Designing a nanobody against the phosphohistidine phosphatase SixA

This site on SixA, from Oceanospirillaceae, poses a mixed chemical problem: acidic, basic and nonpolar side chains lie together across helices, strands and loops. A binder must repay the water it strips from polar groups while fitting the hydrophobic surface between them. Every structure and binding outcome here comes from prediction, and none from measurement.

The target sequence, possibly one domain of the protein: MKVYFMRHGEASWKALTDADRPLTDNGVVRLRATLLANAERMQDIDHILHSPYLRAVQTARLAADVLAVKSLSDDARWTPDCDPQQALETLESFSDKTILVVTHNPLVSQLVGGFCGTGVEPFDTGTLACVEADWPAMGLGTLRWKS

The starting nanobody: EVQLLESGGGLVQAGDSLRLSCAASGRVGYLMGIGWFRQAPGKEREFVAAIDWLGGNTYYADSVKGRFTISRDNAKNTVYLQMNSLKPEDTAIYYCAASRDYYVDKFYEEKLYNYWGQGTQVTVSS

Structure prediction before any mutation:
């Protein structure tokens, strides 16, 4: 499998709850630039899996538009405070696929670090990473690039 | 916590036109698409049309293609179903439905849709 991990873009604090925080205009502009710059090496994505939080929904829709992905779903196991092991288990049904996962810190940094055996892998908002593995289990991933 | 309210149903004669509205409220920013389904008395509920929130692509059942047009007003969070050349077999309760998920090949499946309106009656007399 090939898995791209993306931390959502810059988000506004103008919201009633954390889950409802939308992307800022600057966040959208920077996300689009990052996605366009990497689009050629991100071909043939079968599915986008994303957190149900609004900033991840908006990031996933933008990624689907730029990368021409025609399949998206959410999963609550990709919210910020979820267990990295449980989140990684959601990828078992995609073991023969190429997918993009849109999620949050601290989860993404802990998960990618554990998946690739590198400790904690730093992600800023909009950071994108490519991981290859035969199976989605801790220590079995190879970090190919980060942008 | 999306709420959908259908309106515009009624009694019309064969050959007439009718426009249905589906107003979405609540957490509408989470939606990936809205569709219309219909159920005639004694029949299974069937897909009619859908529009997505990505590129605004539209999808139609074969039975309505060329007669019905789905469209969206983003400013009002409202989806419209323009129904032209109505036939008695179009008589049904019409339901608006909304999804947080997007699968281009599964928009006709009821299981894709997380939120449902209460329905609006359309009756086409001969």
């Amino acid at each position: 499998m090939k898995v791209y991990f993306m931390r959502h873009g810059e988000a506004s604090w103008k919201a009633l709850t954390d889950a409802d925080r939308p992307l800022t205009d600057n966040g959208v502009v920077r996300l689009r630039a990052t996605l366009l710059a990497n689009a050629e090496r991100m071909q043939d994505i079968d599915h986008i899996l994303h957190s149900p939080y609004l900033r991840a929904v908006q990031t996933a829709r933008l990624a689907a538009d730029v990368l021409a992905v025609k399949s998206l779903s959410d999963d609550a196991r990709w919210t910020p405070d979820c267990d990295p092991q449980q989140a990684l288990e959601t990828l078992e049904s995609f073991s023969d696929k190429t997918i993009l996962v849109v999620t949050h810190n601290p989860l993404v940094s802990q998960l990618v670090g554990g998946f690739c055996g590198t400790g904690v892998e730093p992600f800023d908002t909009g950071t994108l990473a490519c991981v290859e593995a035969d199976w989605p289990a801790m220590g079995l991933g190879t970090l190919r690039w980060k942008s | 916590e999306v709420q959908l309210l259908e309106s515009g149903g009624g009694l019309v004669q064969a050959g007439d036109s009718l426009r249905l509205s589906c107003a979405a409220s609540g957490r509408v920013g989470y939606l990936m698409g809205i569709g219309w389904f219909r159920q005639a008395p004694g029949k299974e509920r069937e897909f009619v049309a859908a529009i997505d929130w990505l590129g605004g692509n539209t999808y139609y059942a074969d039975s309505v293609k060329g007669r019905f047009t789905i469209s969206r007003d983003n400013a009002k969070n409202t989806v419209y179903l323009q129904m032209n050349s109505l036939k008695p077999e179009d008589t049904a309760i019409y339901y608006c439905a909304a999804s947080r998920d997007y699968y281009v090949d599964k928009f006709y499946e009821e299981k894709l849709y997380n939120y449902w309106g209460q329905g609006t009656q359309v009756t086409v007399s001969s």

Residues are numbered sequentially along each chain, not by an antibody convention. Each design is made from the running best, initially the starting nanobody, and compared with it. All mutations are in the binder.

1. Q: Does Tyr103Asp, in CDR3, reduce affinity for the target? A: No, predicted affinity seems steady. The tyrosine rests against target His47 and hydrogen-bonds to Ser73, whereas aspartate only grazes Lys70 and Ser71. The tyrosine's contacts therefore appear dispensable. The running best is unchanged.

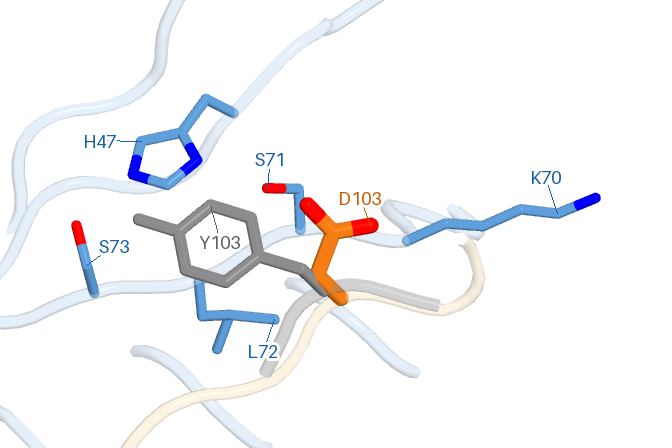
Tyr103Asp beside target His47, Lys70, Ser71 and Ser73, with the old side chain gray, the new one orange and target residues blue. These views use one predicted model apiece and draw its polar contacts as dashes; the description keeps to bonds found in a majority of the models.

2. Q: Does Leu31Phe, in CDR1, tend to improve or spoil binding? A: It tends to spoil predicted binding. Leucine's position provides a backbone hydrogen bond to target Arg61, and the variant has no reliable docked structure. A rigid ring may disturb the loop presenting that backbone. Leucine stays.

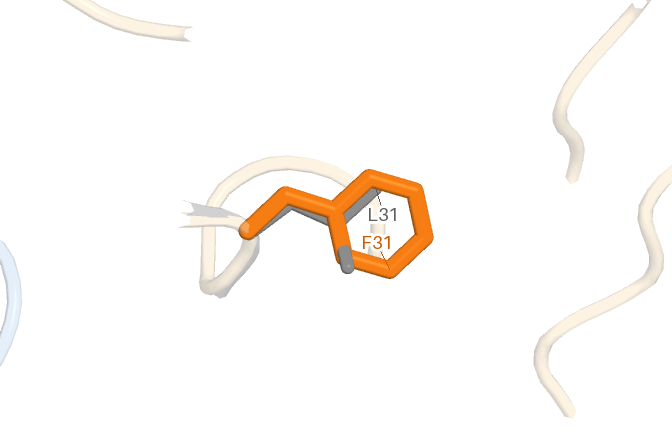
Leu31Phe laid onto the earlier pose, with no target residue near enough to draw.

3. Q: What does Tyr102Phe, in CDR3, do to affinity? A: It reduces it, by prediction. Tyrosine lies against target Lys70 and Leu72 and pairs its backbone with that of Leu72. Without the hydroxyl, the binder cannot be placed confidently, although the contacts do not reveal why. Tyrosine is kept.

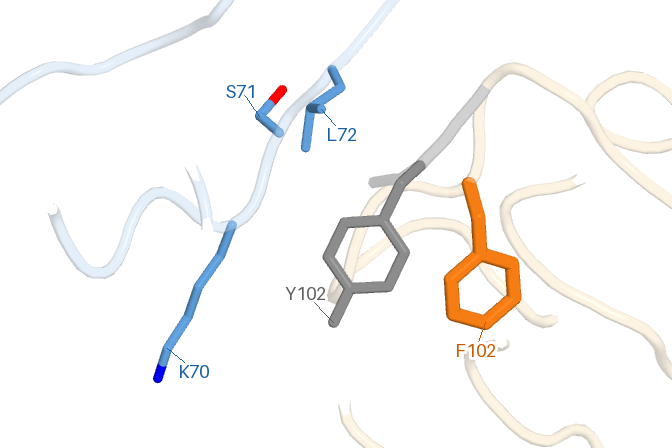
Tyr102Phe laid onto the earlier pose, near target Lys70, Ser71 and Leu72.

4. Q: Do Leu54Gly in CDR2 and Asp101Arg and Tyr103Glu in CDR3 together reduce affinity? A: No, computed affinity holds about level. Binder position 54 loses its contact with target Ala64. Arg101 still touches target Ser73, shedding both the charge conflict with Asp74 and a hydrogen bond to its backbone. Glu103 trades target His47 and Ser73 for Ser71. Gains and losses may cancel, and none of these mutations is adopted.

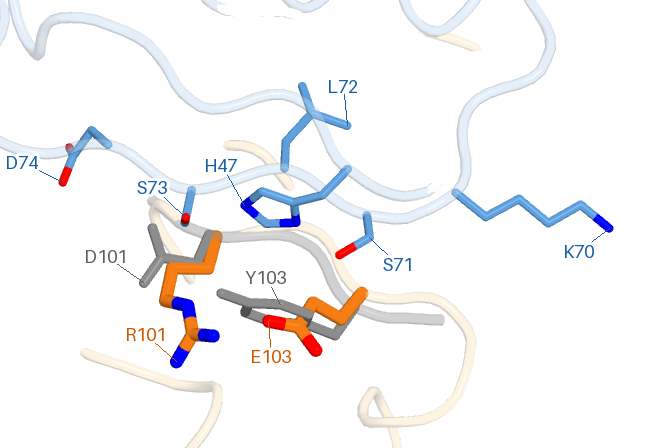
Tyr103Glu and Asp101Arg near target His47, Ser71, Ser73 and Asp74.

5. Q: Is Tyr102Gln likely to help or harm binding? A: It is predicted to harm it. No dependable pose replaces the tyrosine's contacts with target Lys70 and Leu72. Since neither a bare ring nor a polar amide substitutes, the position may need ring and hydroxyl together. The mutation is dropped.

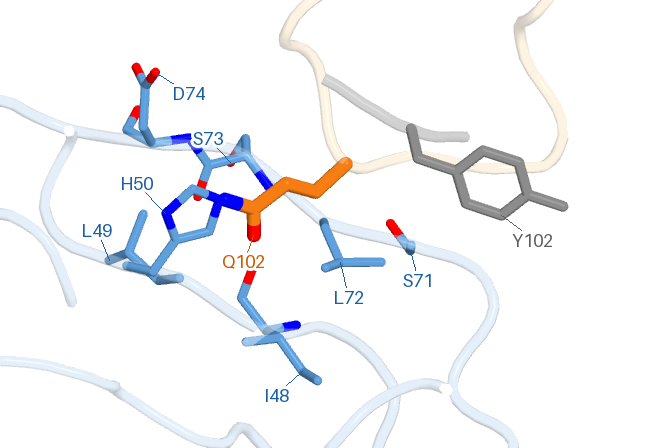
Tyr102Gln laid onto the earlier pose, near target His50, Ser71, Leu72 and Asp74.

6. Q: What does Tyr30Ile, in CDR1, do to affinity? A: It raises predicted affinity, and this design becomes the running best. Tyrosine hydrogen-bonds to target Asp20 and the Ala19 backbone and touches target Leu54 and Val57; isoleucine keeps only Val57. Elsewhere, binder Leu54 gains contact with target Arg61, while binder Met32 leaves target Leu72. The smaller side chain may let the loops settle better, despite the lost hydrogen bonds.

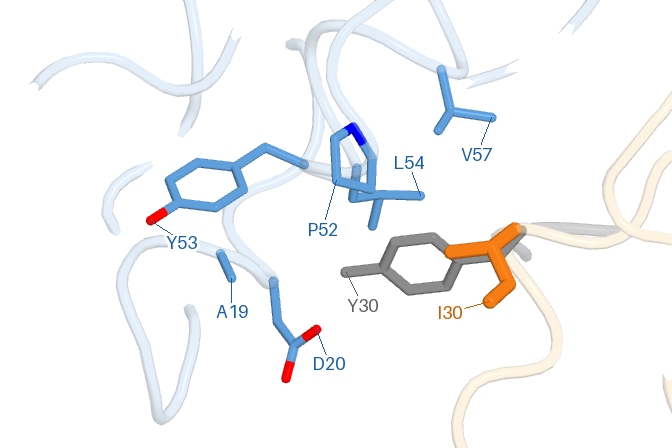
Tyr30Ile among target Ala19, Asp20, Leu54 and Val57.

7. Q: Does Gly29Met, in CDR1, reduce affinity? A: Yes, predicted affinity falls sharply. Glycine's backbone hydrogen-bonds to target Arg61, and with methionine no convincing complex emerges. The loop may lack room for a side chain, or need a backbone bend that glycine makes easily. Glycine remains.

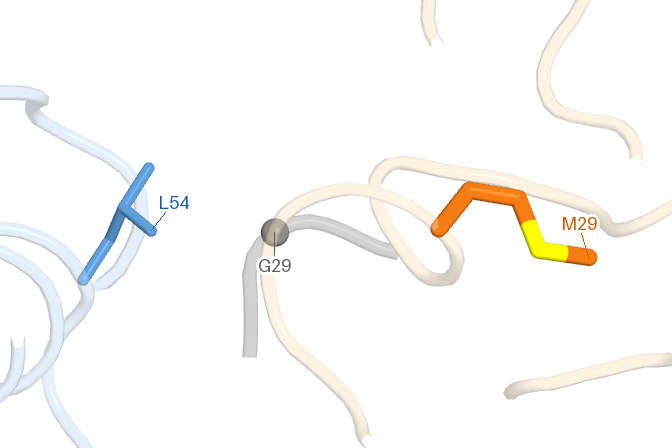
Gly29Met laid onto the earlier pose, beside target Leu54.

8. Q: Would Leu54Tyr, in CDR2, improve or spoil binding? A: The prediction is that it spoils it. Both side chains lie against target Arg61 and Ala64, so the contacts leave the loss unexplained; the ring may simply fit the helix less well. The running best keeps leucine.

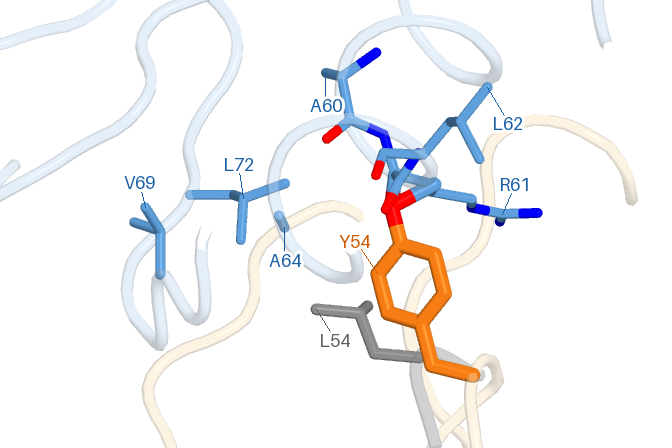
Leu54Tyr near target Arg61, Ala64, Val69 and Leu72.

9. Q: How does Leu31Val affect affinity? A: It leaves predicted affinity about where it is. The backbone hydrogen bond to target Arg61 gives way to a glancing contact. A smaller aliphatic residue seems acceptable where phenylalanine is not, but it is not carried forward.

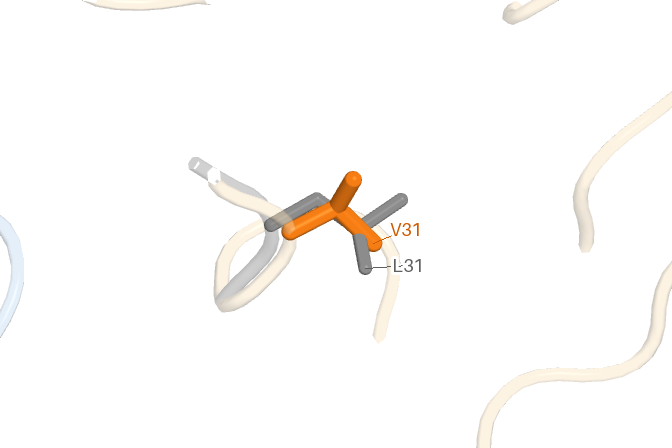
Leu31Val, with no target residue within drawing range.

10. Q: Does Tyr103Phe reduce affinity? A: No, modelled affinity seems steady. In the running best, tyrosine sits against target His47 and Ser71; phenylalanine keeps both and also touches Ser73. The hydroxyl appears to add little here, and the running best stands.

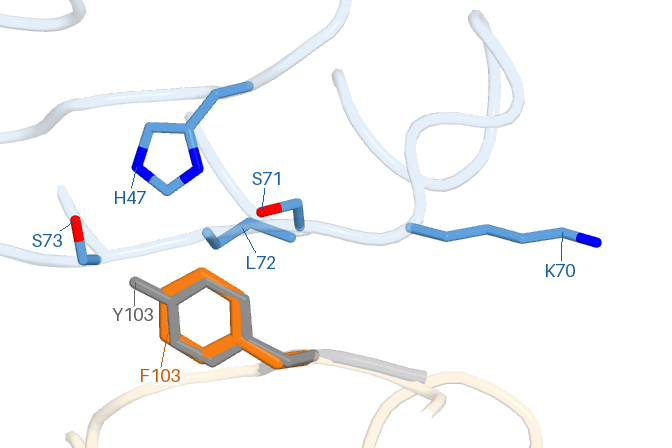
Tyr103Phe beside target His47, Ser71 and Ser73.

11. Q: Do Trp53Leu in CDR2, with Tyr103Phe and Lys111Ser in CDR3, tend to improve or spoil binding? A: They tend to improve predicted binding, and all three enter the running best. Trp53 only brushes target Arg61, whereas Leu53 makes a backbone hydrogen bond to it; binder Gly29 loses its own. Phe103 retains target His47 and Ser71, and position 111 has no consistent contact either way. Tyr103Phe alone is neutral, which points toward the other mutations or the combination, but neither is tested separately.

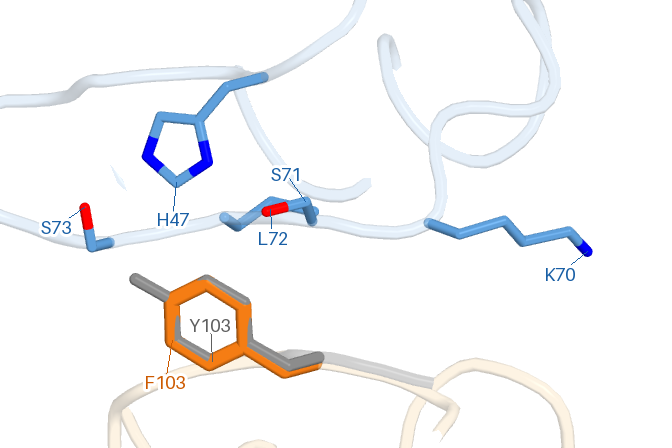
Tyr103Phe near target His47, Lys70 and Ser71.

12. Q: What does Arg27Trp, in CDR1, do to affinity? A: It greatly reduces predicted affinity. Arginine forms a salt bridge with target Asp20 and a hydrogen bond to the Pro52 backbone. Tryptophan leans on Ala19 and hydrogen-bonds to Asp20, but a neutral ring seems a poor replacement for the charge pair. Arginine stays.

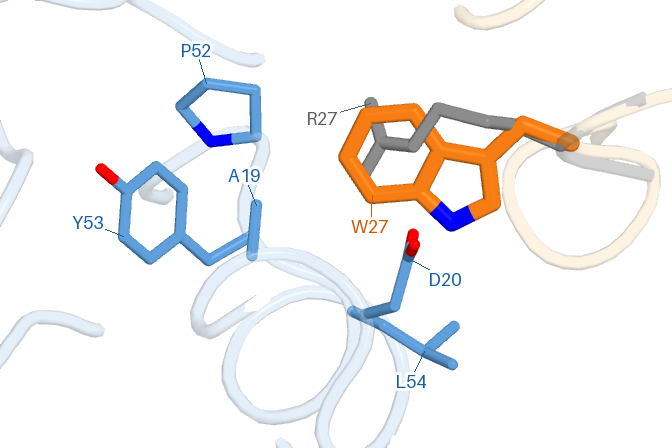
Arg27Trp beside target Ala19, Asp20 and Pro52.

13. Q: Do Gly29Tyr, Leu31Trp and Leu54Gln together reduce affinity? A: Yes, computed affinity drops steeply. Beforehand, Gly29 skims target Leu54, Val57 and Arg61, while binder Leu31 hydrogen-bonds to Arg61 through its backbone and binder Leu54 rests on it. Afterward, the binding arrangement is uncertain. Extra bulk at 29 and 31 echoes earlier losses, though no single mutation can be blamed. All are discarded.

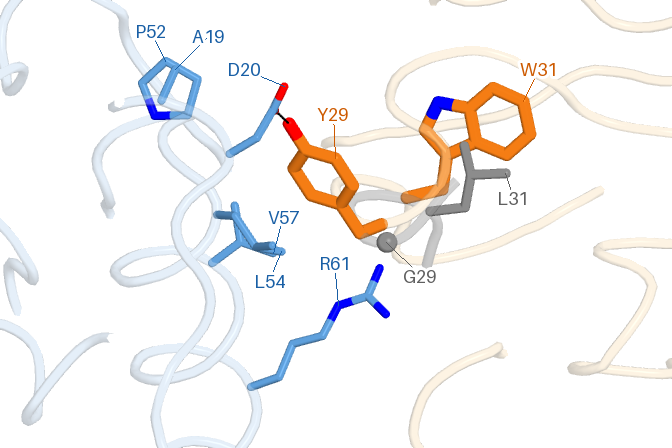
Gly29Tyr and Leu31Trp near target Asp20, Leu54, Val57 and Arg61.

14. Q: Is Asp101Glu likely to help or harm binding? A: It is predicted to harm it badly. Aspartate touches target Ser73 and sits near the like-charged Asp74. Glutamate yields no trustworthy pose, perhaps because its longer reach worsens that repulsion. It is not kept.

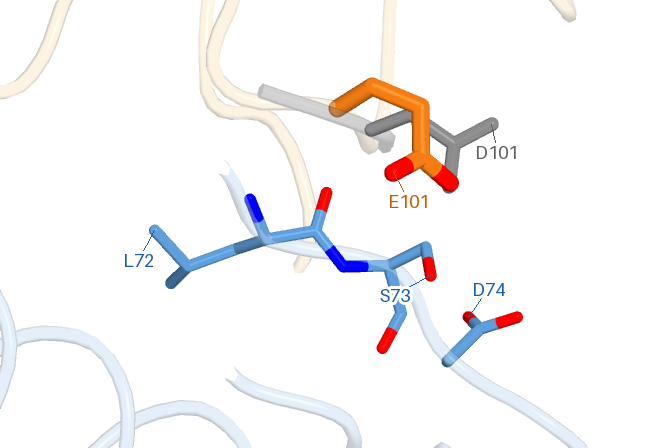
Asp101Glu laid onto the earlier pose, near target Leu72, Ser73 and Asp74.

15. Q: What does Asp101Asn do to affinity? A: It raises it in the prediction, giving a new running best. Asparagine has nearly the same shape and keeps the contact with target Ser73, but carries no charge. Relief of the repulsion from target Asp74 is the likely reason.

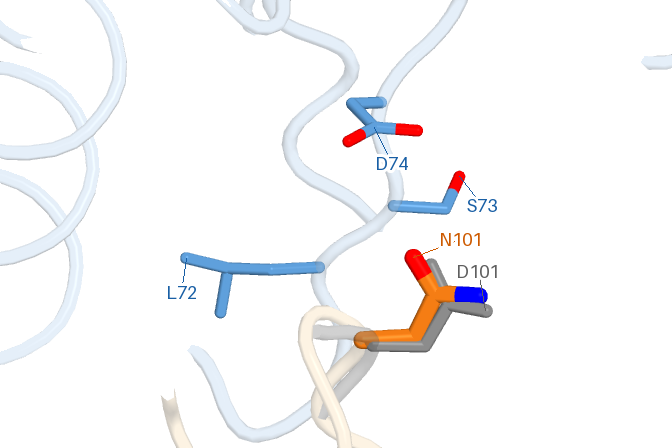
Asp101Asn beside target Leu72, Ser73 and Asp74.

16. Q: Does Leu31Gln reduce affinity? A: Yes, predicted affinity decreases greatly. Leucine's backbone bonds to target Arg61, while the glutamine variant cannot be docked with confidence. With valine tolerated and phenylalanine disfavored, a modest aliphatic side chain may be what holds this loop in shape. Leucine is retained.

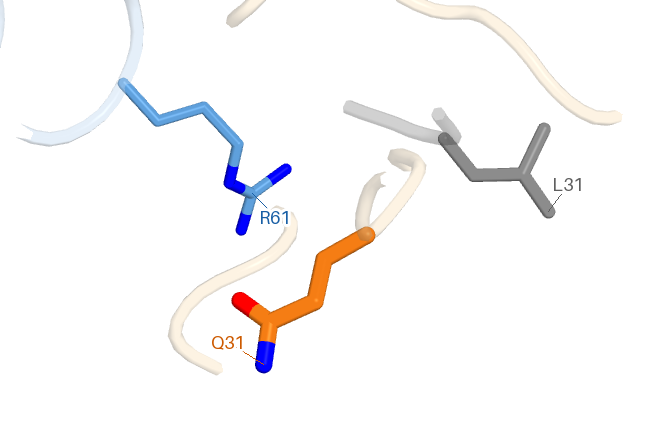
Leu31Gln laid onto the earlier pose, near target Arg61.

17. Q: Would Asn101Trp improve or spoil binding? A: It spoils predicted binding considerably. Both residues touch target Ser73, so the contacts offer no explanation. The broad, rigid ring may fit poorly; size alone is doubtful, since flexible arginine is tolerated alongside other mutations in design 4. Asparagine stays.

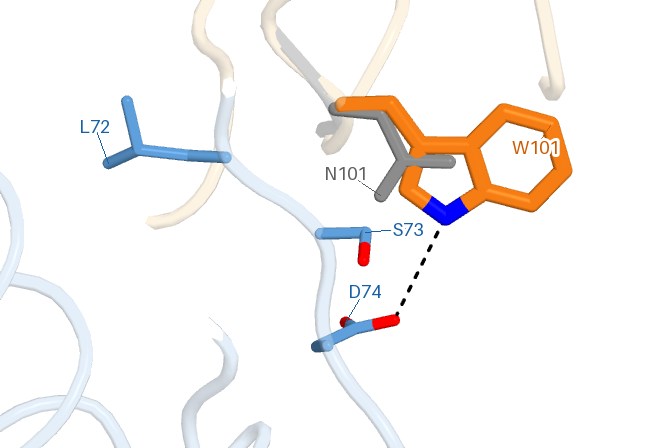
Asn101Trp near target Leu72, Ser73 and Asp74.

18. Q: What does Arg27Lys do to affinity? A: It reduces computed affinity. Lysine preserves the salt bridge with target Asp20 but loses the hydrogen bond to the Pro52 backbone. Arginine's forked guanidinium can serve both partners, which probably gives it the advantage. The running best is unchanged.

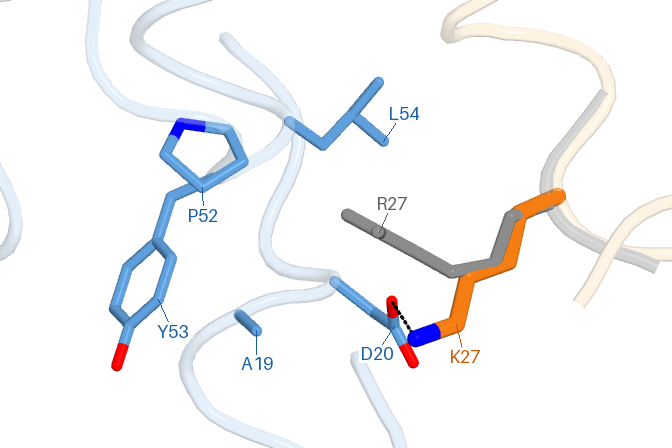
Arg27Lys beside target Ala19, Asp20 and Pro52.

The overall best is design 15, carrying Tyr30Ile, Trp53Leu, Asp101Asn, Tyr103Phe and Lys111Ser. It has a confidently modelled interface and is predicted to bind far better than the starting nanobody.

Its sequence: EVQLLESGGGLVQAGDSLRLSCAASGRVGILMGIGWFRQAPGKEREFVAAIDLLGGNTYYADSVKGRFTISRDNAKNTVYLQMNSLKPEDTAIYYCAASRNYFVDKFYEESLYNYWGQGTQVTVSS

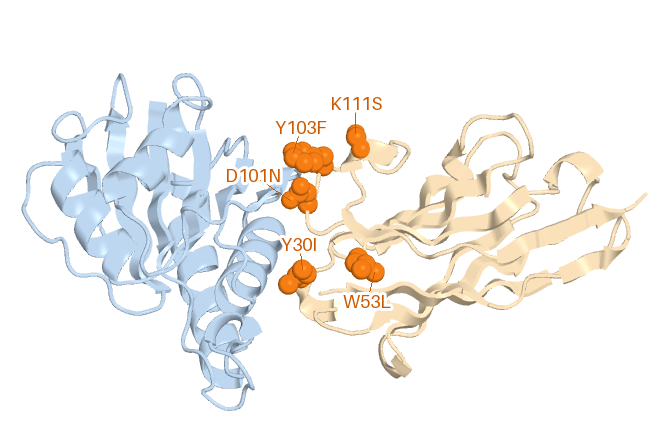
The final complex, with the target pale blue, the binder pale orange and side chains that differ from the start as orange spheres.

What does this target want from a binder? At target Asp20 and Pro52, the predictions favor arginine at binder position 27, supplying both charge and a hydrogen bond. Target Arg61 is held by the backbones of binder Leu31 and Leu53 and by packing from binder Met32 and Leu54. Around it, the predictions favor glycine at 29, isoleucine over tyrosine at 30, leucine or valine at 31, and leucine over tyrosine at 54.

Along target Lys70 to Asp74, binder Tyr102 and Val104 pair backbone to backbone with Leu72 and Lys70, and binder Arg100 forms a salt bridge with Asp74, though 100 and 104 are never varied. The predictions favor tyrosine at 102 and a small neutral amide at 101, while 103 is permissive. They argue against added bulk at 29, aromatic rings or glutamine at 31, acid or tryptophan at 101, and replacing Arg27 or Tyr102 even with a close chemical relative.